Side-chain changes in a minibinder against a DUF7793 protein

The target was a DUF7793 domain-containing protein from Flavobacteriaceae.

Target sequence: MLTNYENDFASYELKDSLLYIIYKEGRYIDYDAATIIVEDRLRFQSYKSYAILCDVSLVQDISADAREYLADYGSSMVKAVALYSSAHTLRKLSNYFVAINKPKIPTNTFDNLTEAEIFLKKYI

Starting binder sequence: MSPRRRRDERAFDRIMAEVRREVEAELGGEAAAREYRRQYAQAREVFDILWNVFVRPIEEAEQ

A model of the two together, with the target as the first chain:
Amino acid sequence: MLTNYENDFASYELKDSLLYIIYKEGRYIDYDAATIIVEDRLRFQSYKSYAILCDVSLVQDISADAREYLADYGSSMVKAVALYSSAHTLRKLSNYFVAINKPKIPTNTFDNLTEAEIFLKKYI
Amino acid sequence: MSPRRRRDERAFDRIMAEVRREVEAELGGEAAAREYRRQYAQAREVFDILWNVFVRPIEEAEQ
Repeated sequence: MLTNYENDFASYELKDSLLYIIYKEGRYIDYDAATIIVEDRLRFQSYKSYAILCDVSLVQDISADAREYLADYGSSMVKAVALYSSAHTLRKLSNYFVAINKPKIPTNTFDNLTEAEIFLKKYI
Repeated sequence: MSPRRRRDERAFDRIMAEVRREVEAELGGEAAAREYRRQYAQAREVFDILWNVFVRPIEEAEQ
């Protein structure tokens, strides 16, 4: 089983029972890209569910049909998600989002990796 | 647009209005306008991802 994998859009790493996904800078994510991102994740996970730390610091451009694909297929084999970004604005959005929407998959956003890891370790 | 989406869009607008005031206080003028547009674009992308991945399935399950 691989512990690291990379495609044109993201890198994937298994470390300490957590799946780390880092989105690359300057990538336009259209529908085809979204299918690659999700399909490569599922193969990398080898039919196992993981708690996922997703670094979205560099995400900029996602097409409308790519967002729809991610909504339909992006949460498969996911135990919990921590969205990591250094952007202060995203922290404000996450505080609202978690408090109000109570997503089915345990989800939160963080601007600190240690806090993100602490959150995810509850779901290993 | 669903009632949940409308509520969450209003919250997004309120949060971004706060961000705009903070950026204007820090930078002023055209620099503030450019920085706000940058932050708004990133915030819009992330908000849409969060909503589509985590809220849209809840609404679809209720149909």

All structures and binding outcomes here were predicted by a model, and none was measured in an experiment.

The first mutant put leucine in place of Ala11, phenylalanine in place of Leu50 and isoleucine in place of Val53, a predicted regression from the baseline, then the starting binder. Ala11 had rested on the target's Tyr96 and Leu50 on its Leu83 and Phe97, while Val53 only grazed the surface. No reliable pose emerged, perhaps because the larger side chains crowded the interface.

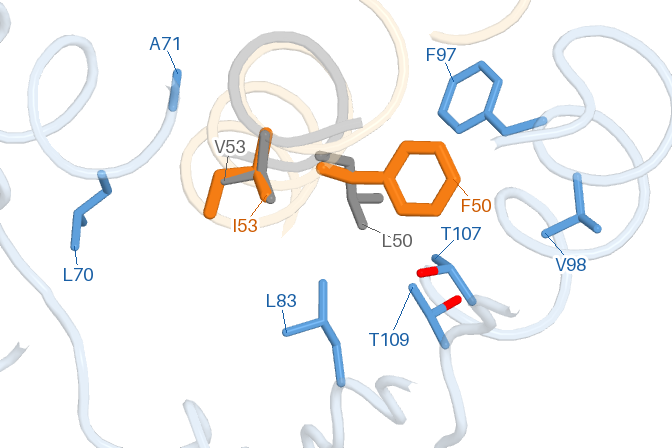
Phe50 and Ile53 near the target's Leu70, Leu83 and Phe97, with old side chains gray, new ones orange and target residues blue. In every panel, a dashed line is a polar contact in that particular model; the text counts only contacts that most of the models share.

With aspartate in place of Ile15, the binder was predicted to bind less strongly than the baseline. Ile15, in the first helix, had packed against the target's Lys92, Leu93 and Tyr96. The model could not place this mutant with confidence, which suggests that a nearby lysine could not compensate for losing hydrophobic contact.

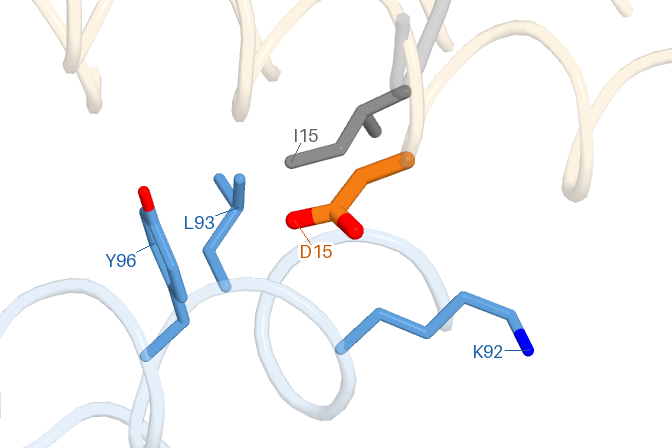
Aspartate at binder position 15 with the target's Lys92, Leu93 and Tyr96.

The model said that glutamate in place of Ile15, alanine in place of Gln42 and aspartate in place of Glu45 weakened the interface. Gln42 had hydrogen-bonded to the backbone of the target's Ser57, and Glu45 to that of its Ile62. The pose became uncertain, and another acid at position 15 may have been enough to cause that.

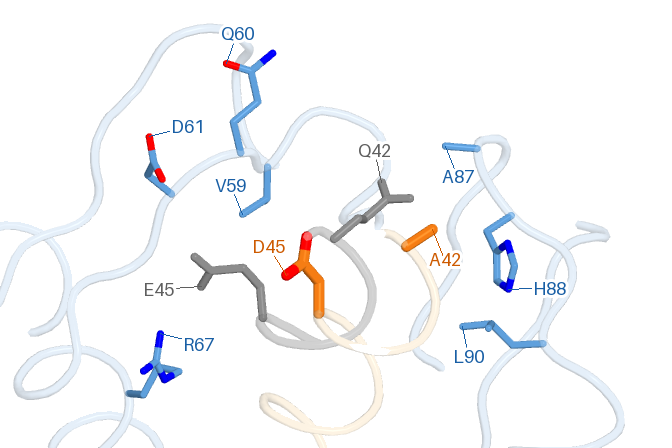
Asp45 and Ala42 with the target's Val59, Gln60, Asp61 and Arg67.

Alanine in place of Arg7, with leucine in place of Glu62, was a predicted improvement and became the baseline. Arg7 had contacted the target's Ile100 and Asn101, whereas alanine just brushed its Tyr96. Binder position 62 made no lasting contact either way. The pose shifted, bringing Val46 onto the target's Leu93 and taking Glu45 away from the like-charged target Asp61. That may explain the gain, though neither change was tested alone.

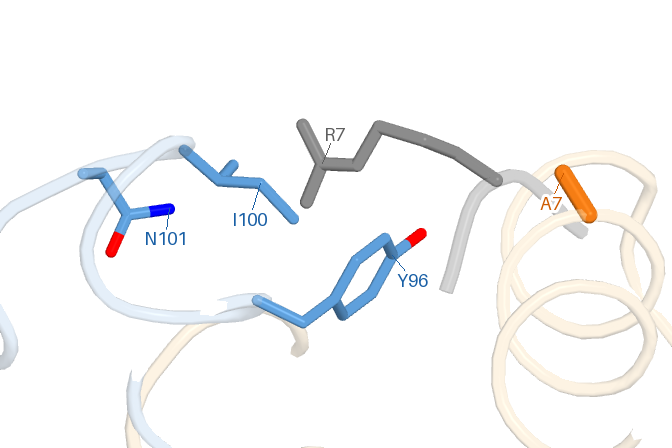
Alanine at binder position 7 with the target's Tyr96, Ile100 and Asn101.

With tyrosine in place of Ile49, the binder was predicted to bind far more strongly, and this became the baseline. Both side chains packed against the target's Leu83 from the second helix, and the binder's Val55 gained contact with the target's Ile100. The broad ring plausibly filled the space better, though the contacts alone hardly explain so large a gain.

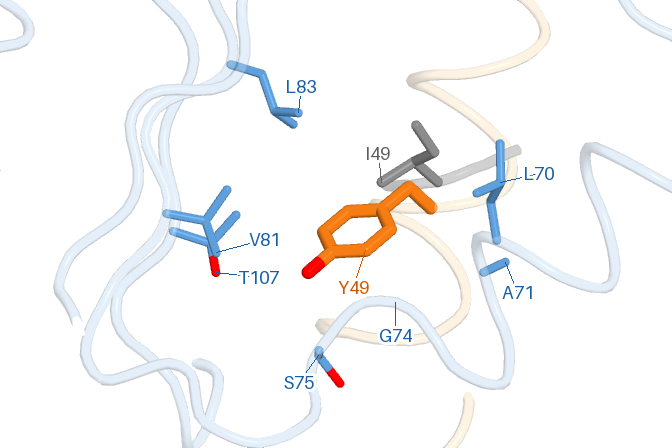
Tyrosine at binder position 49 among the target's Leu70, Ser75, Val81 and Leu83.

According to the model, asparagine in place of Val19, tyrosine in place of Val46 and isoleucine in place of Trp51 greatly weakened the interface. Val19 had lain against the target's Thr89 and Lys92, Val46 against its Leu90 and Leu93, and Trp51 against its Phe97. No dependable pose remained, and any of these disturbances to nonpolar packing could have been responsible.

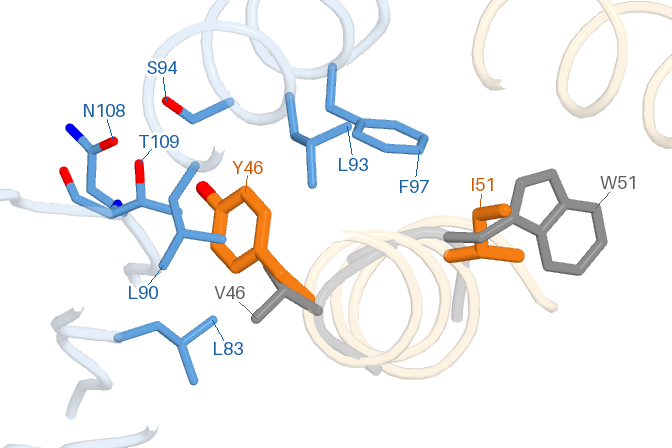
Tyr46 and Ile51, overlaid on the earlier pose, near the target's Leu90, Leu93 and Phe97.

Alanine in place of Arg38, leucine in place of Phe47 and asparagine in place of Leu50 made for a large predicted regression. Arg38 had hydrogen-bonded to the target's Ser57 backbone, while Phe47 and Leu50 both covered its Leu93 and Phe97. The mutant had no convincing pose. A smaller side chain and a polar one probably suited that greasy patch poorly.

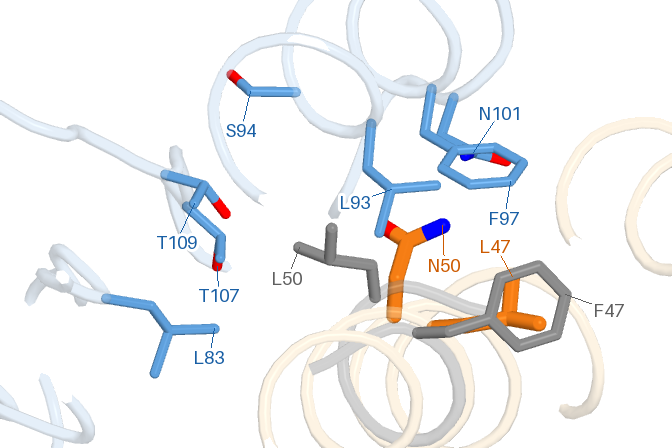
Asn50 and Leu47 with the target's Leu83, Leu93 and Phe97.

The mutant with glutamate in place of Asn52 and isoleucine in place of Val53 was predicted to bind far less strongly. Glutamate still touched the target's Ala71 but lost asparagine's hydrogen bond to its backbone, as expected of a side chain with no donor. Isoleucine kept valine's contact with the target's Pro103, while Gln42 lost its bond to the target's Val59 backbone. The missing hydrogen bonds are a plausible cause.

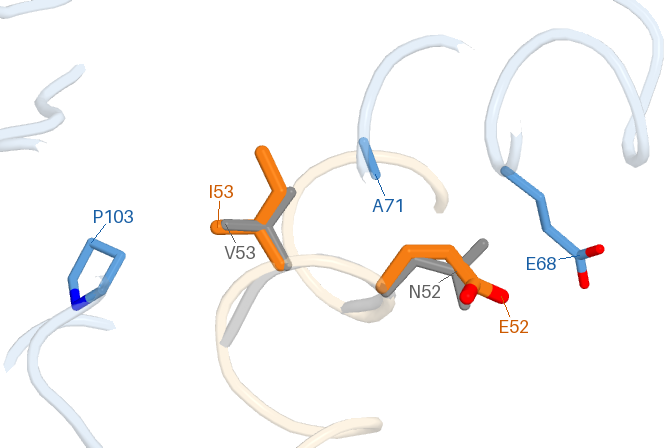
Glu52 and Ile53 near the target's Glu68, Ala71 and Pro103, with the old binder overlaid on the new pose.

The model had histidine in place of Phe12, alanine in place of Glu22 and lysine in place of Leu50 weakening the interface sharply. Phe12 and Leu50 had both packed on the target's Leu93, and Glu22 had formed a salt bridge with its Lys92. No trustworthy pose was found. Burying lysine's charge would be costly, although the other changes may have contributed.

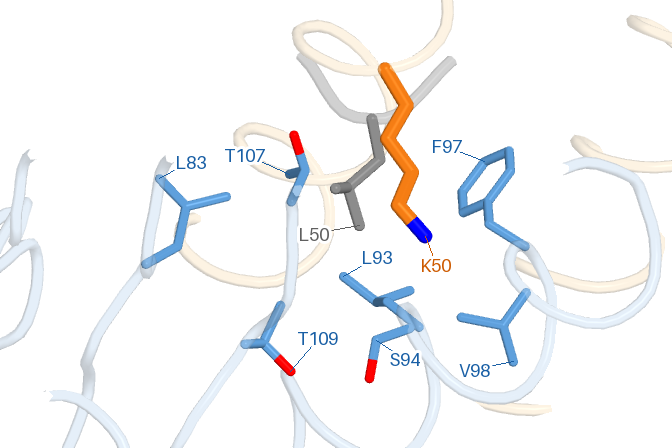
Lysine at binder position 50, overlaid on the earlier pose, near the target's Leu83, Leu93 and Phe97.

Tryptophan in place of Ile15, with leucine in place of both Tyr49 and Trp51, was a large predicted step down from the baseline. The original residues had contacted the target's Lys92 and Leu93, its Leu83, and its Phe97, respectively. The pose was unresolved even though all the replacements were hydrophobic, suggesting that shape mattered too.

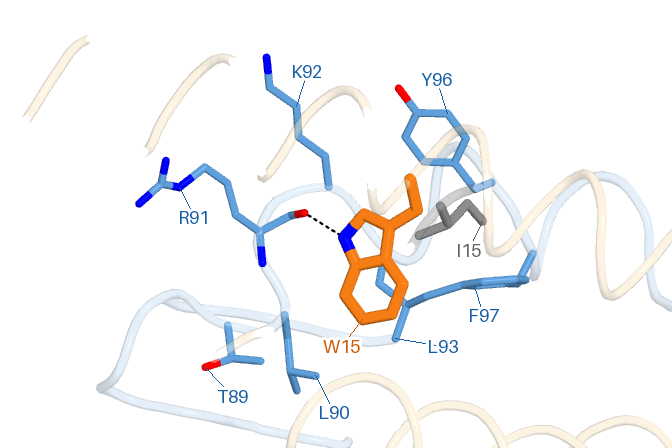
Tryptophan at binder position 15 with the target's Lys92, Leu93 and Tyr96.

With aspartate in place of Glu45, lysine in place of Tyr49 and leucine in place of Ile58, predicted binding was far weaker. Glu45 had hydrogen-bonded to the target's Tyr23 and packed on its Ile62 and Arg67, and Ile58 had touched its Asn101. The model settled on no clear pose. Replacing the ring beside the target's Leu83 with a charge seems the likeliest cause.

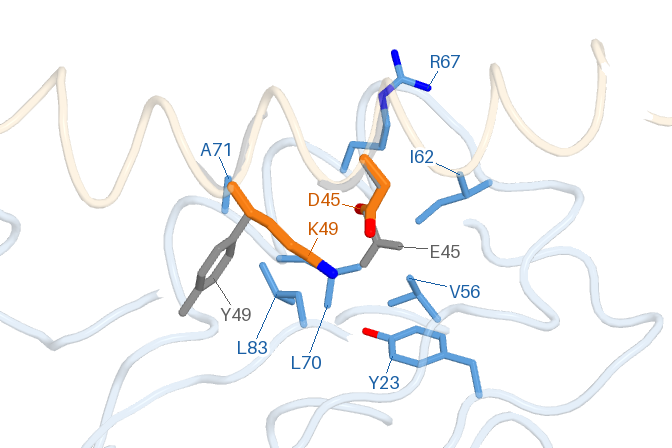
Lys49 and Asp45, overlaid on the earlier pose, near the target's Tyr23, Ile62, Arg67 and Leu83.

The model said tryptophan in place of Val46 weakened the interface severely. Valine had fitted against the target's Leu90 and Leu93, while tryptophan kept Leu90, lost Leu93 and reached Val56 and Val59. The binder's Arg38 and Gln39 lost contacts, and its Glu45 again approached the target's Asp61. The ring was probably too bulky, which would also fit the earlier tyrosine here.

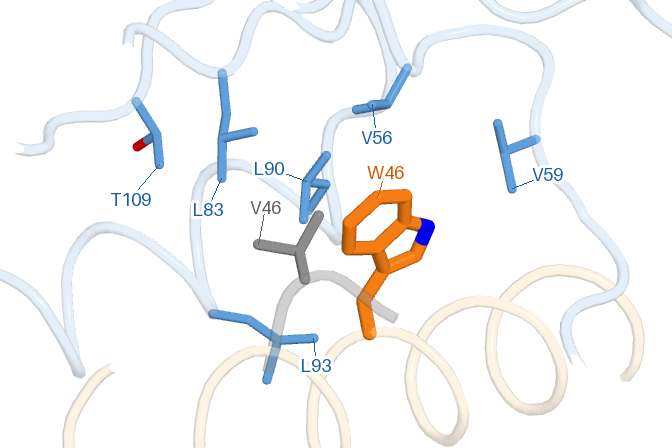
Tryptophan at binder position 46 with the target's Val56, Val59, Leu90 and Leu93.

Histidine in place of Gln42, with tyrosine in place of both Phe47 and Arg56, gave a large predicted regression. Gln42 had hydrogen-bonded to the target's Ser85 and to the backbone of its Val56, Ser57 and Val59. Phe47 had covered the target's Leu93 and Phe97, and Arg56 had paired with its Asp72. No firm pose resulted. Histidine would struggle to reproduce glutamine's network, but its effect was not isolated.

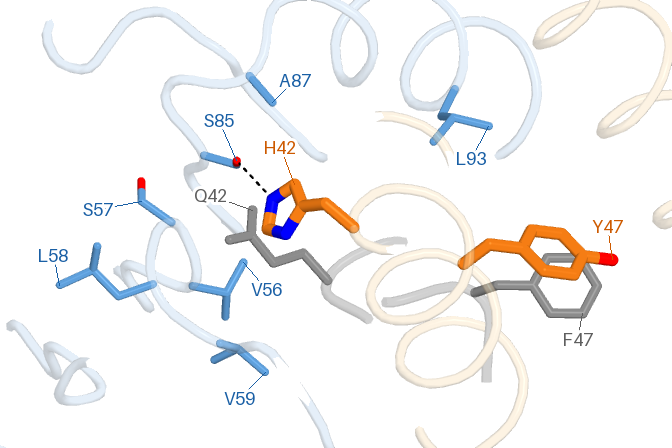
His42 and Tyr47 with the target's Val56, Ser57, Val59, Ser85 and Leu93.

With glutamate in place of Ala7, the binder was predicted to bind about as strongly as the baseline, which stayed as it was. Both residues only skimmed the target's Tyr96, so the charge presumably remained in solvent.

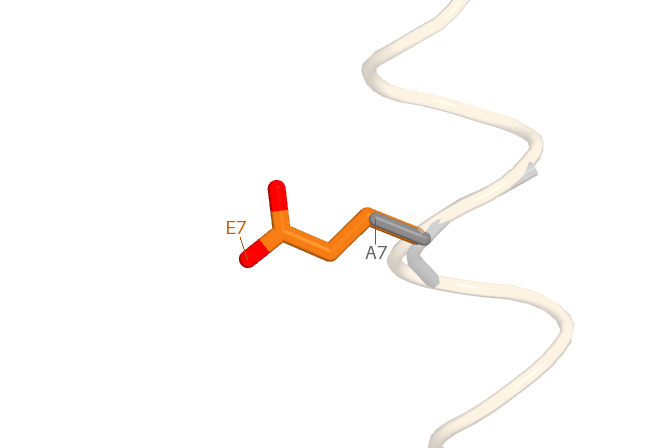
Glutamate at binder position 7, with no target residue close enough to be drawn.

In the model, phenylalanine in place of Ile15 and lysine in place of Asn52 weakened the interface greatly. Phenylalanine kept the target's Leu93 and traded Lys92 for Tyr96. Lysine gained a salt bridge with the target's Asp72 but lost the hydrogen bond to its Ala71 backbone. The binder's Met16, Val19 and Tyr49 also lost contacts, so the new ion pair apparently could not offset a poorer fit.

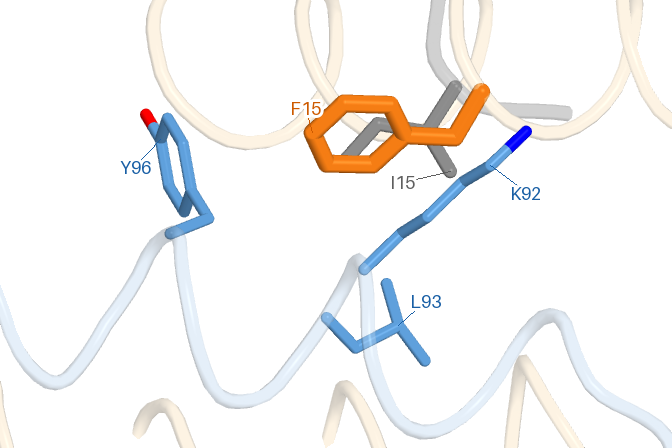
Phenylalanine at binder position 15 with the target's Lys92, Leu93 and Tyr96.

Glutamate in place of Ala7, with leucine in place of both Glu45 and Glu59, was a predicted improvement and became the baseline. Leu45 gave up the hydrogen bond to the target's Tyr23 but added its Val56 and Val59 to the existing Ile62 and Arg67 contacts. Val55 lost touch with the target's Ile100. Since Glu7 alone had made little difference and binder position 59 had no stable contact, better hydrophobic packing by Leu45 is the likeliest explanation, though it was not tested separately.

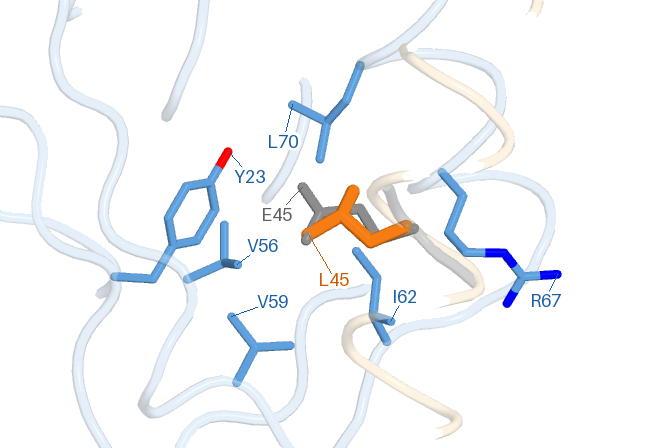
Leucine at binder position 45 with the target's Tyr23, Val56, Val59, Ile62 and Arg67.

The mutant with isoleucine in place of Glu22 and lysine in place of Ile58 was predicted to bind about as strongly as the baseline and was not kept. It lost Glu22's hydrogen bond to the target's His88 and salt bridge with its Lys92, and most of the contact with its Asn101. These interactions may have contributed little.

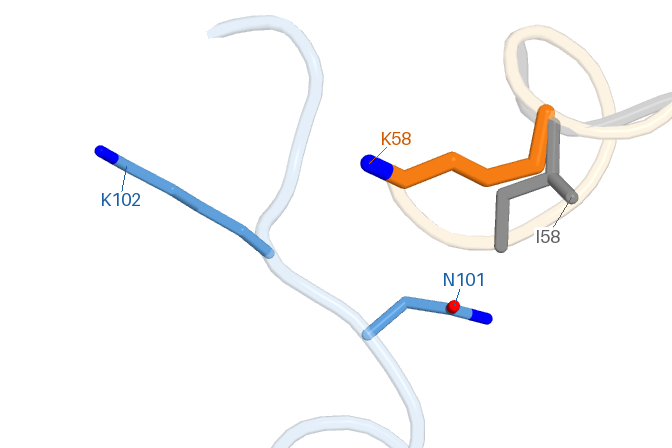
Lysine at binder position 58 with the target's Asn101 and Lys102.

The model said asparagine in place of both Arg44 and Phe54, with proline in place of Leu50, weakened the interface drastically. Arg44 had sat beside the like-charged target Arg67. Leu50 had packed on the target's Leu83, Leu93 and Phe97, and Phe54 on its Phe97, Val98, Lys102, Pro103 and Thr107. No credible pose was left. A helix-breaking proline and the loss of the ring probably outweighed any relief of charge repulsion.

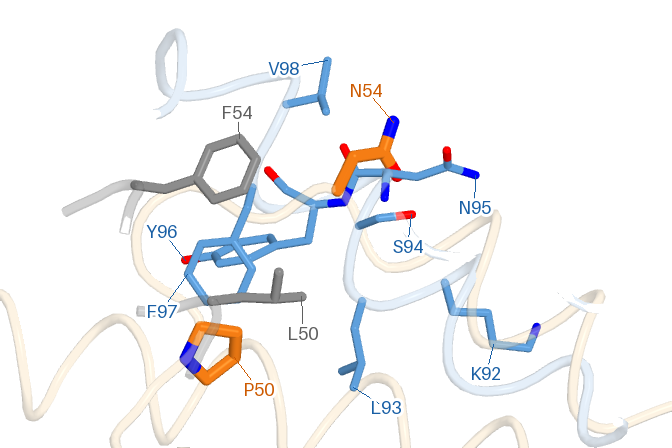
Asn54 and Pro50, overlaid on the earlier pose, near the target's Leu93, Phe97 and Val98.

The best design overall carried Glu7, Leu45, Tyr49, Leu59 and Leu62. It was predicted to bind far better than the starting binder, with a confidently modelled interface.

Final binder sequence: MSPRRREDERAFDRIMAEVRREVEAELGGEAAAREYRRQYAQARLVFDYLWNVFVRPILEALQ

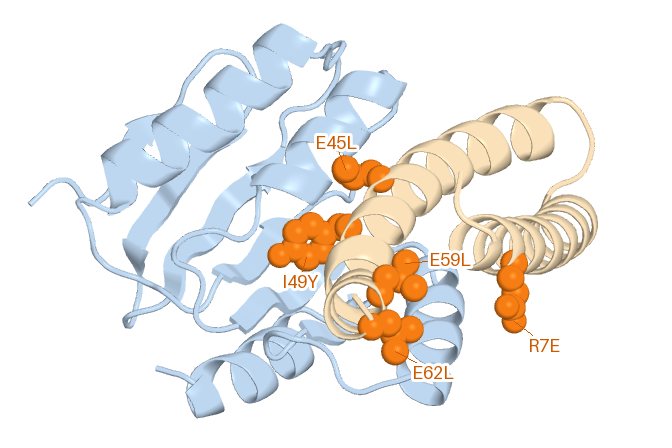
The final complex, with the target pale blue, the binder pale orange and side chains that differ from the start as orange spheres.

For this target, the predictions favor a well-fitted hydrophobic face on the binder's second helix. The clearest preferences were tyrosine at 49, which ended up against the target's Ser75, Val81 and Leu83, and compact valine at 46 against its Leu90 and Leu93. Leucine at 45 appeared to suit the target's Val56, Val59 and Ile62. Phe47, Leu50, Trp51 and Phe54 surrounded the target's Phe97 and look worth keeping, although they were only changed in combinations. On the first helix, isoleucine at 15, beside the target's Lys92 and Leu93, fared better than any mutant with an acid or aromatic there.

The predictions also favor amides that hydrogen-bond to the target's backbone, namely Gln42 at the loop from Val56 to Val59 and Asn52 at Ala71. Binder positions 7, 22 and 58 appeared more tolerant. The changes to avoid, on this evidence, are bulky rings at 15 or 46, polar or charged residues in the hydrophobic face, and proline within the second helix.